User: The target is [ribosomal protein bS18]-alanine N-acetyltransferase from Alcaligenaceae.

Target sequence: MIASSIHLRAMTTADFPAVAAIESQVQTHPWTEQNFRDSYLGFHTMMVSEIAQKVVGFQVLMFGPDEAELLLIGVHPTYQQQGIGRQLLIAAEALAQQKQREAMLLEVRVSNTVAQHFYQRLGYEQVGRRKAYYPTLGGVREDALLFRKALAVPLEDH

Starting minibinder: SKLLRFFREMLERFIELAEEELEEKGIKNAKEAIEILKEYFPRFERQFEKRLRRFRDRRRRFQ

In silico complex, binder last:
């Protein structure tokens, strides 16, 4: 096995400590293990990415009737800028297409211009803004931008 | 319909989680299995309604 191979698999409850640890290193207001457990019990689609059987990234996806929403995505700091985030997003989009969803939605802080540019380069467009959506360390809440990417839905069999 | 597809998908997820729990607890008696399902079905109902509300509210807000 070449060490550069990335493996995607379903997240299990045994993964929660590892994903919460990654989340705490990459987010100002990180999800806790309980938040991951709540998503699991809420029937969200939860995935991890591995390199050499080590969890290095994760994502949480939620399906609605017509669209899907990416709730959370994270990559361990040591493994960032190696395309893992892009691979996670592409896998989420492929699954949503397979499930006949017309679009992928996600929300991002207005201050997080790096993430905004990342999504825009991958075909996402801003379609809305939610005022005072995210907490901040200073106690003043921050707006969220809503991004959307239309998905090519496979033709249905007769 | 898209709503029926979504309902079926969520119901299938609920059934999968319920099967895992029954297997983990070693429950093989149909009566006990039914009682477990009855206990957890309200969670499915709440999650289904919450999910519909989230996507409906987003659409109205950003149309």
């Amino acid at each position: 096995m070449i060490a550069s191979s990335i493996h995607l698999r379903a997240m299990t409850t045994a993964d929660f400590p590892a994903v919460a640890a990654i989340e705490s290193q990459v987010q100002t207001h990180p999800w806790t293990e309980q938040n991951f457990r709540d998503s699991y019990l809420g029937f969200h689609t939860m995935m991890v990415s591995e390199i050499a059987q080590k969890v290095v990234g994760f994502q949480v996806l939620m399906f609605g009737p017509d669209e899907a929403e990416l709730l959370l995505i994270g990559v361990h700091p040591t493994y960032q800028q190696q395309g893992i985030g892009r691979q996670l997003l592409i896998a989420a989009e492929a699954l949503a297409q397979q499930k006949q969803r017309e679009a992928m939605l996600l929300e991002v802080r207005v201050s997080n211009t790096v993430a905004q540019h990342f999504y825009q380069r991958l075909g996402y467009e801003q379609v809305g803004r939610r005022k005072a959506y995210y907490p901040t360390l200073g106690g003043v809440r921050e707006d969220a931008l809503l991004f959307r990417k239309a998905l090519a839905v496979p033709l249905e069999d007769h | 319909s898209k709503l029926l597809r979504f309902f079926r998908e969520m119901l299938e997820r609920f059934i999968e989680l319920a099967e895992e729990e029954l297997e983990e607890k070693g429950i093989k008696n149909a009566k006990e299995a039914i009682e477990i399902l009855k206990e957890y079905f309200p969670r499915f109902e709440r999650q289904f309604e919450k999910r519909l509300r989230r996507f409906r509210d987003r659409r109205r807000r950003f149309q």

All structures and binding outcomes here are computed predictions, not measurements.

After Arg58Lys, does the binder attach to the target better than before?

Advisor: No, it is predicted to attach less well. In binder helix 2, Arg58 rests against target Leu105 and Leu146. Lysine forms salt bridges with target Glu69 and Glu107 but leaves Leu105, suggesting that arginine's broader packing matters alongside its charge. The starting design remains the parent sequence.

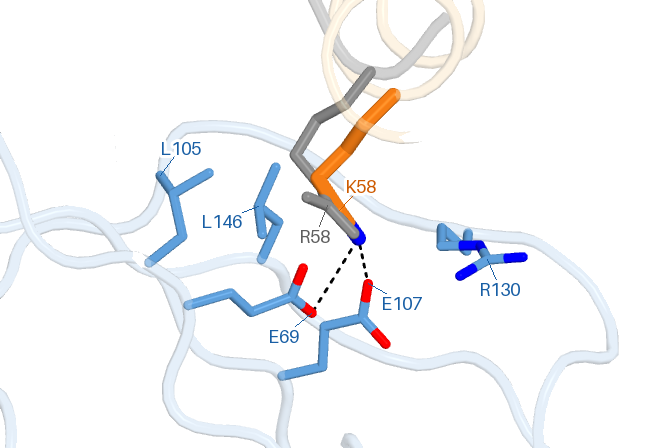
Arg58Lys, with the old side chain gray, the new one orange, and target residues including Glu69, Leu105, Glu107 and Leu146 blue. Here and below, any dashes link polar atoms that lie close in one sampled model; the text counts only contacts that most of the models share.

User: Phe55Trp would impair recognition of the target. True?

Advisor: Not true; predicted recognition stays steady, so the change is not kept. Phe55, in helix 2, lies along target Met62 to Pro65 and Glu67 to Glu69. Tryptophan retains only Pro65 of these but hydrogen-bonds to target Asp66, while binder Lys2 and Leu3 gain packing, which may compensate.

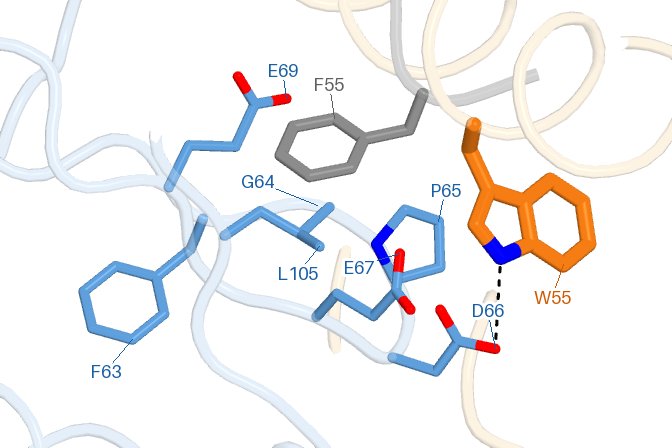
Phe55Trp beside target Phe63, Pro65 and Asp66.

User: Should I expect Arg61His to boost binding?

Advisor: No, expect essentially no change. Arg61, near the end of helix 2, sits close to the like-charged target Arg130. Histidine makes no lasting contact, and binder Arg58 now approaches Arg130, perhaps offsetting any relief. The parent sequence stands.

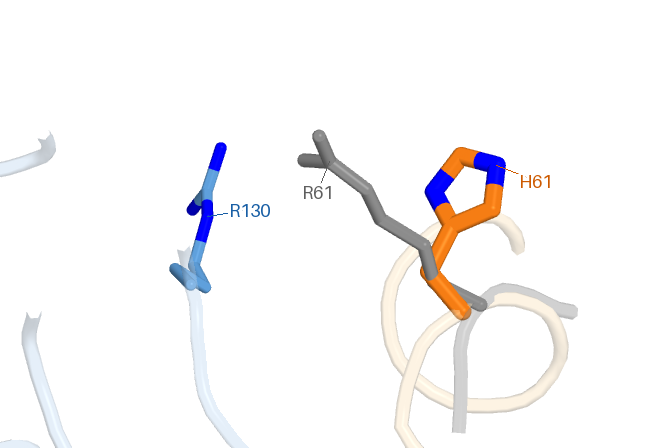
Arg61His near target Arg130.

User: What is the expected binding outcome of Phe14Met/Phe62Arg?

Advisor: Improved binding is predicted, and both changes enter the parent sequence. In helix 1, Met14 touches target Phe43 as phenylalanine does. In helix 2, position 62 trades packing against target Gly128, Arg130 and Leu146 for a salt bridge with Glu67 and contact with Val127 and Arg148. The bridge may outweigh repulsion from Arg148, but neither change can be credited alone.

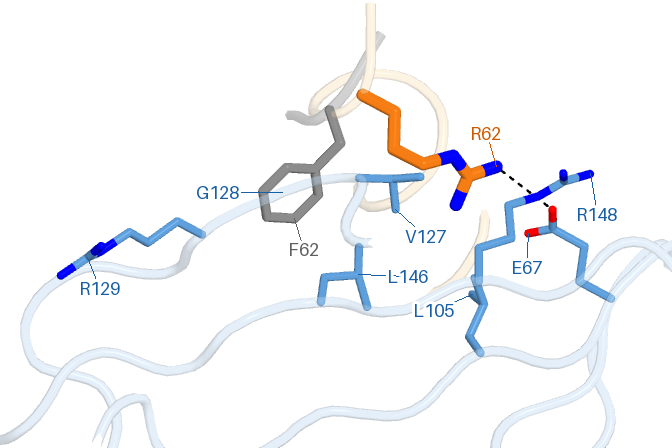
Phe62Arg among target Glu67, Val127, Leu146 and Arg148.

User: True or false: relative to the parent sequence, Glu9Arg/Arg62Tyr would favor binding.

Advisor: False; it is predicted to disfavor binding strongly and is dropped. The parent sequence pairs Glu9, in helix 1, with target Arg101, and Arg62 with target Glu67. The variant has no reliable modelled placement, so I can only infer harm from removing both salt bridges and putting a positive charge near Arg101.

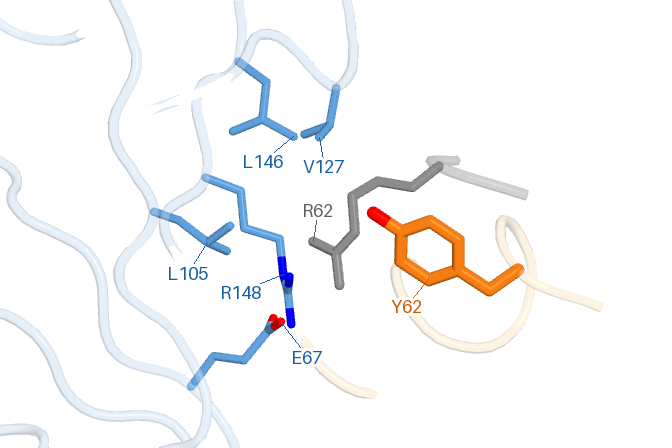
Arg62Tyr laid onto the parent's pose, near target Glu67, Val127 and Arg148.

User: Does the binder attach better after Phe6Asp/Phe55Leu?

Advisor: No, predicted attachment is far weaker, so both phenylalanines stay. Phe6, in helix 1, covers target Gly64 and Pro65, and Phe55 lines the same loop. The variant cannot be placed with confidence. A charge at one position and a smaller side chain at the other plausibly spoil this nonpolar cover.

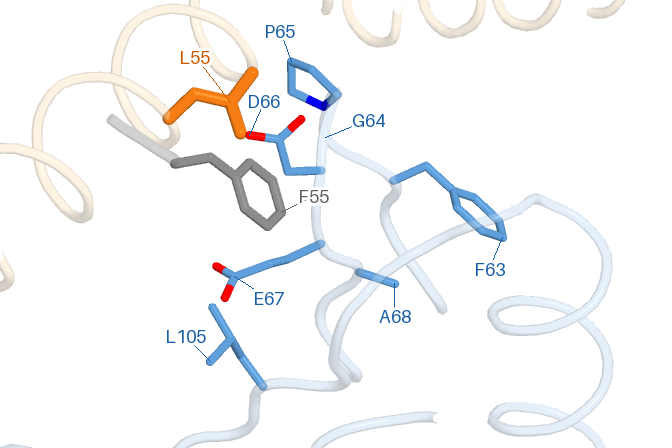
Phe55Leu overlaid on the parent's pose, beside target Phe63, Gly64 and Leu105.

User: Arg13Tyr/Leu17Ile would impair recognition. Is that true?

Advisor: Not true; modelled recognition is about the same. Both helix 1 positions keep touching target Phe43, and Ile17 still meets target Tyr40. Tyr13 adds packing and a backbone hydrogen bond at target His44 without evident benefit. Neither change is kept.

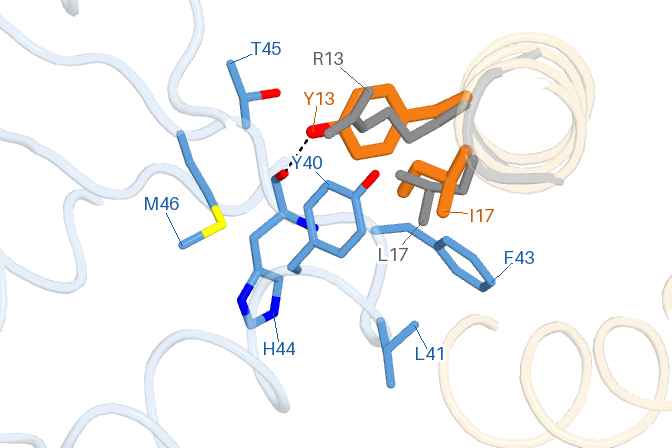
Arg13Tyr/Leu17Ile facing target Tyr40, Phe43 and His44.

User: Should I expect a boost from Lys2Gly/Arg59Lys?

Advisor: No, expect similar binding. Glycine removes the salt bridges from Lys2, in helix 1, to target Asp66 and Glu102. In helix 2, Arg59 pairs with target Asp66, Glu67 and Glu102, whereas lysine keeps only Asp66. The lost bridges seem dispensable, and the parent sequence is unchanged.

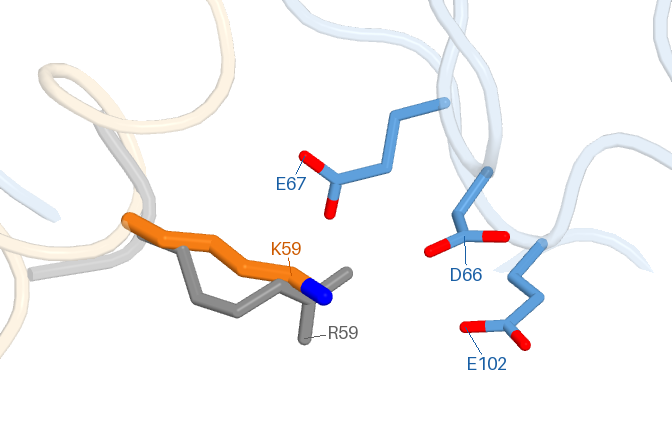
Arg59Lys near target Asp66, Glu67 and Glu102.

User: What outcome is expected from Lys2Gly alone?

Advisor: Binding is predicted to be unchanged, and Lys2 stays. Glycine only grazes target Pro65 and Asp66, while binder Arg5 picks up target Gln100. This again suggests that the Lys2 salt bridges add little overall.

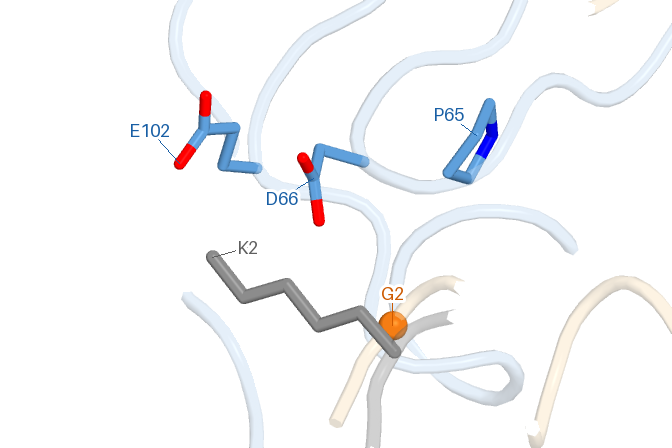
Lys2Gly near target Pro65, Asp66 and Glu102.

User: True or false: Gln47Thr/Phe55Ile would favor binding.

Advisor: False; predicted binding falls sharply, and the variant is discarded. In helix 2, Thr47 preserves glutamine's contacts with target Gly42 and Phe43. Ile55, however, reaches only target Gly64 out of phenylalanine's broad patch, and binder Arg62 leaves target Val127 and Arg148. Losing the flat ring is the likelier cause, though it is not isolated.

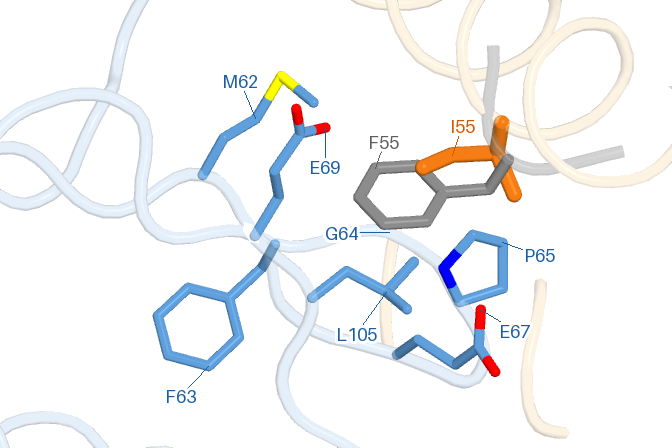
Phe55Ile beside target Met62, Gly64 and Glu69.

User: Does Phe6Leu make the binder attach better?

Advisor: Yes, it is predicted to attach better, and Leu6 joins the parent sequence. Leucine keeps target Gly64 and Pro65 and also reaches Phe63, while binder Lys2 settles against target Pro65 and Asp66. Some contacts elsewhere are lost, but a compact nonpolar side chain may seat helix 1 better on this loop.

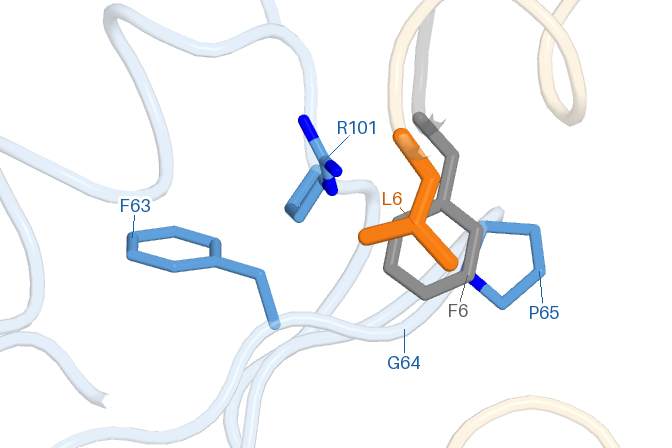
Phe6Leu against target Phe63, Gly64 and Pro65.

User: Arg61Ser/Arg62Tyr would impair recognition. True?

Advisor: Not true; predicted recognition holds steady, and the parent sequence stays. Ser61 removes a positive charge near target Arg130. Tyr62 replaces the salt bridge to target Glu67 with hydrogen bonds to Glu67 and Arg148. Tolerance of tyrosine here points toward Glu9Arg in the earlier Glu9Arg/Arg62Tyr decline, although the backgrounds differ.

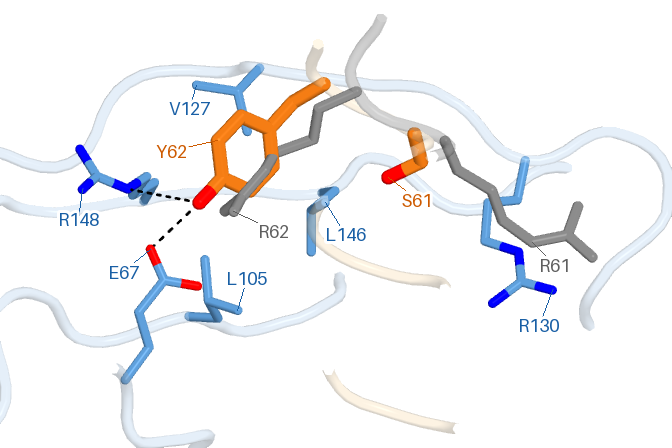
Arg61Ser/Arg62Tyr among target Glu67, Val127, Arg130 and Arg148.

User: Should I expect Phe44Tyr/Phe55Gly to boost binding?

Advisor: No, expect a decline, so neither change is kept. Position 44, in helix 2, touches target Phe43 with either ring. Gly55 gives up phenylalanine's whole patch, and binder Leu6 and Arg51 stop packing against target Phe63. The gap at 55 is the more plausible explanation.

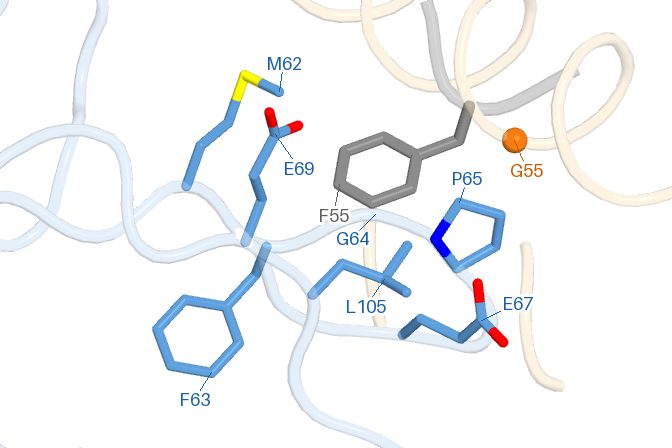
Phe55Gly beside target Met62, Phe63, Pro65 and Leu105.

User: What is the expected outcome of Leu17Val/Leu37Tyr?

Advisor: Binding is predicted to improve, and both changes are carried forward. Val17 releases target Leu41 but keeps target Tyr40 and Phe43. Binder Arg13 gains a hydrogen bond to the target His44 backbone, and binder Glu20 bonds to target Thr13, perhaps because the smaller valine lets helix 1 settle closer. Position 37, in helix 2, has no stable target contact before or after, but could contribute indirectly.

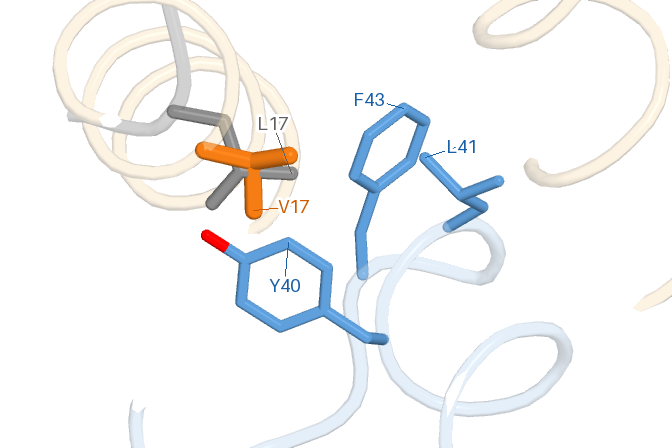
Leu17Val facing target Tyr40, Leu41 and Phe43.

User: True or false: Arg43Ile/Gln47Tyr would favor binding.

Advisor: False; it is predicted to disfavor binding and is set aside. In helix 2, Ile43 keeps target Phe43 but loses Leu41, while Tyr47 keeps target Gly42 but loses Phe43. Binder Arg58 also leaves target Leu105. The flexible original side chains may follow this surface better.

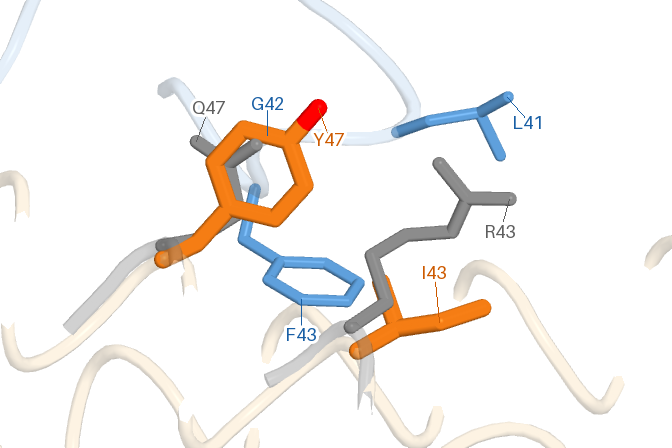
Arg43Ile/Gln47Tyr along target Leu41, Gly42 and Phe43.

User: After Arg13Phe/Phe55Asp, does the binder attach better?

Advisor: No, it is predicted to attach far less well, and the parent sequence stands. No trustworthy bound arrangement emerges. Phenylalanine cannot replace the Arg13 side chain's hydrogen bond to target His44, and Asp55 would put a negative charge where a ring meets target Glu67 and Glu69. Either could contribute.

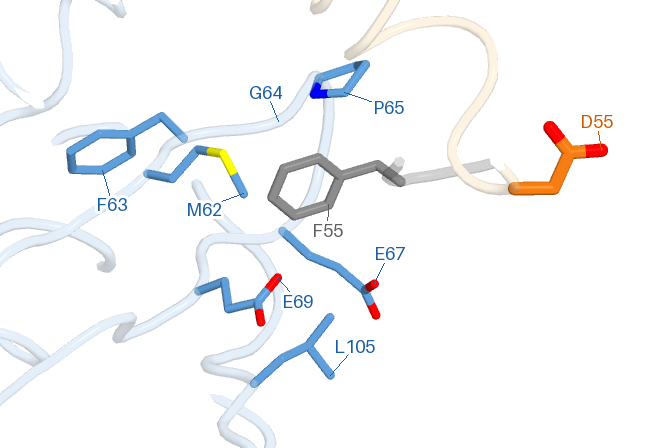
Phe55Asp superimposed on the parent's pose, near target Phe63, Glu67 and Glu69.

User: Pro42Ala/Arg51Leu would impair recognition. True?

Advisor: True, predicted recognition is impaired, so the variant is dropped. Binder position 42, in helix 2, has no persistent target contact either way. Leu51 still touches target Met62 and Phe63 but lacks arginine's hydrogen bonds to the target backbone at Gly42 and Phe63. Binder Phe55 and Arg58 also lose packing, so those bonds may anchor the helix, though Pro42Ala could matter too.

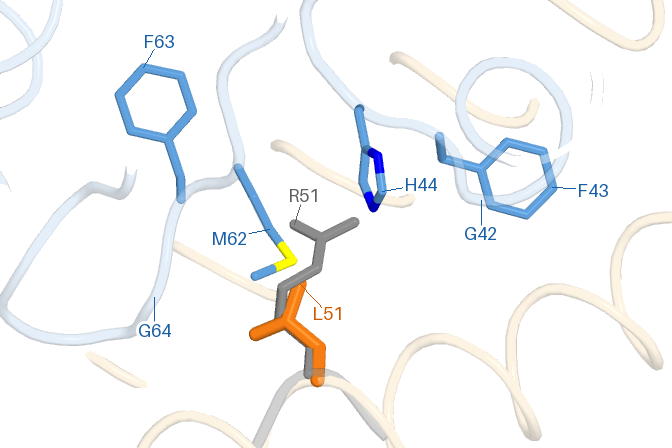
Arg51Leu among target Gly42, Met62 and Phe63.

User: Should I expect Val17Tyr to boost binding?

Advisor: No, expect a decline; Val17 stays. Tyrosine still meets target Tyr40 and Phe43, but binder Glu20 loses its hydrogen bonds to target Thr13, and binder Arg13 switches from target His44 to Thr45. The bulky ring may hold helix 1 away from those partners.

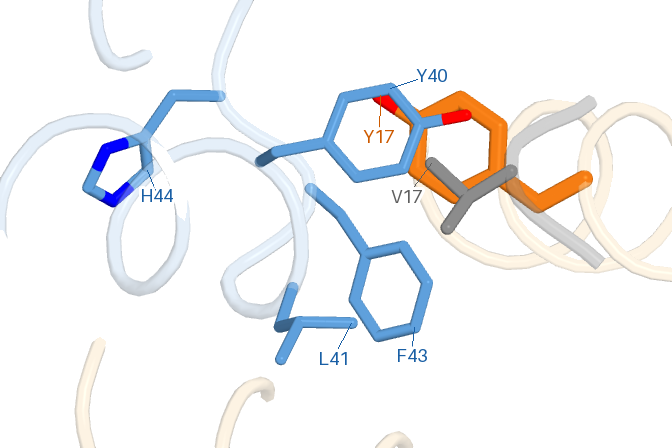
Val17Tyr facing target Tyr40, Phe43 and His44.

User: Which design is best overall?

Advisor: The one carrying Phe6Leu/Phe14Met/Leu17Val/Leu37Tyr/Phe62Arg. It is predicted to bind far better than the start, with a confidently modelled interface.

Its sequence: SKLLRLFREMLERMIEVAEEELEEKGIKNAKEAIEIYKEYFPRFERQFEKRLRRFRDRRRRRQ

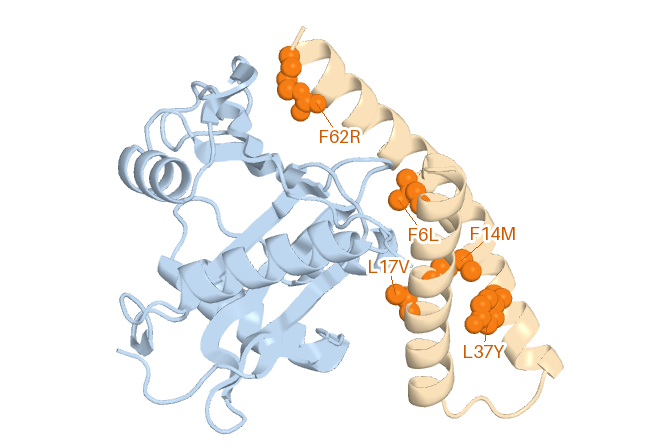
The whole final complex, with the target pale blue, the binder pale orange, and side chains that differ from the start as orange spheres.

User: What does this target want from a binder?

Advisor: The predictions favor nonpolar cover over two patches, supported by polar contacts. On target Met62 to Glu69, they favor leucine at binder position 6 and an aromatic ring at 55, where phenylalanine and tryptophan fare alike. Every variant without that ring does worse, although each carries a second change. Around target Tyr40 and Phe43, they favor a compact side chain such as valine at binder position 17, alongside binder Met14, Arg43, Phe44 and Gln47.

Binder Arg51 links the patches through hydrogen bonds to the target backbone, while Arg13 and Glu20 add bonds from helix 1. Arginine is preferred over lysine at 58, and the best design pairs Glu9 with target Arg101 and Arg62 with target Glu67. Binder positions 2, 59 and 61 appear more tolerant.

The predictions argue against tyrosine at 17 and, less certainly because the changes come in pairs, against aspartate at 6 or 55, charge reversal at 9, or more hydrophobic replacements at 43, 47 and 51.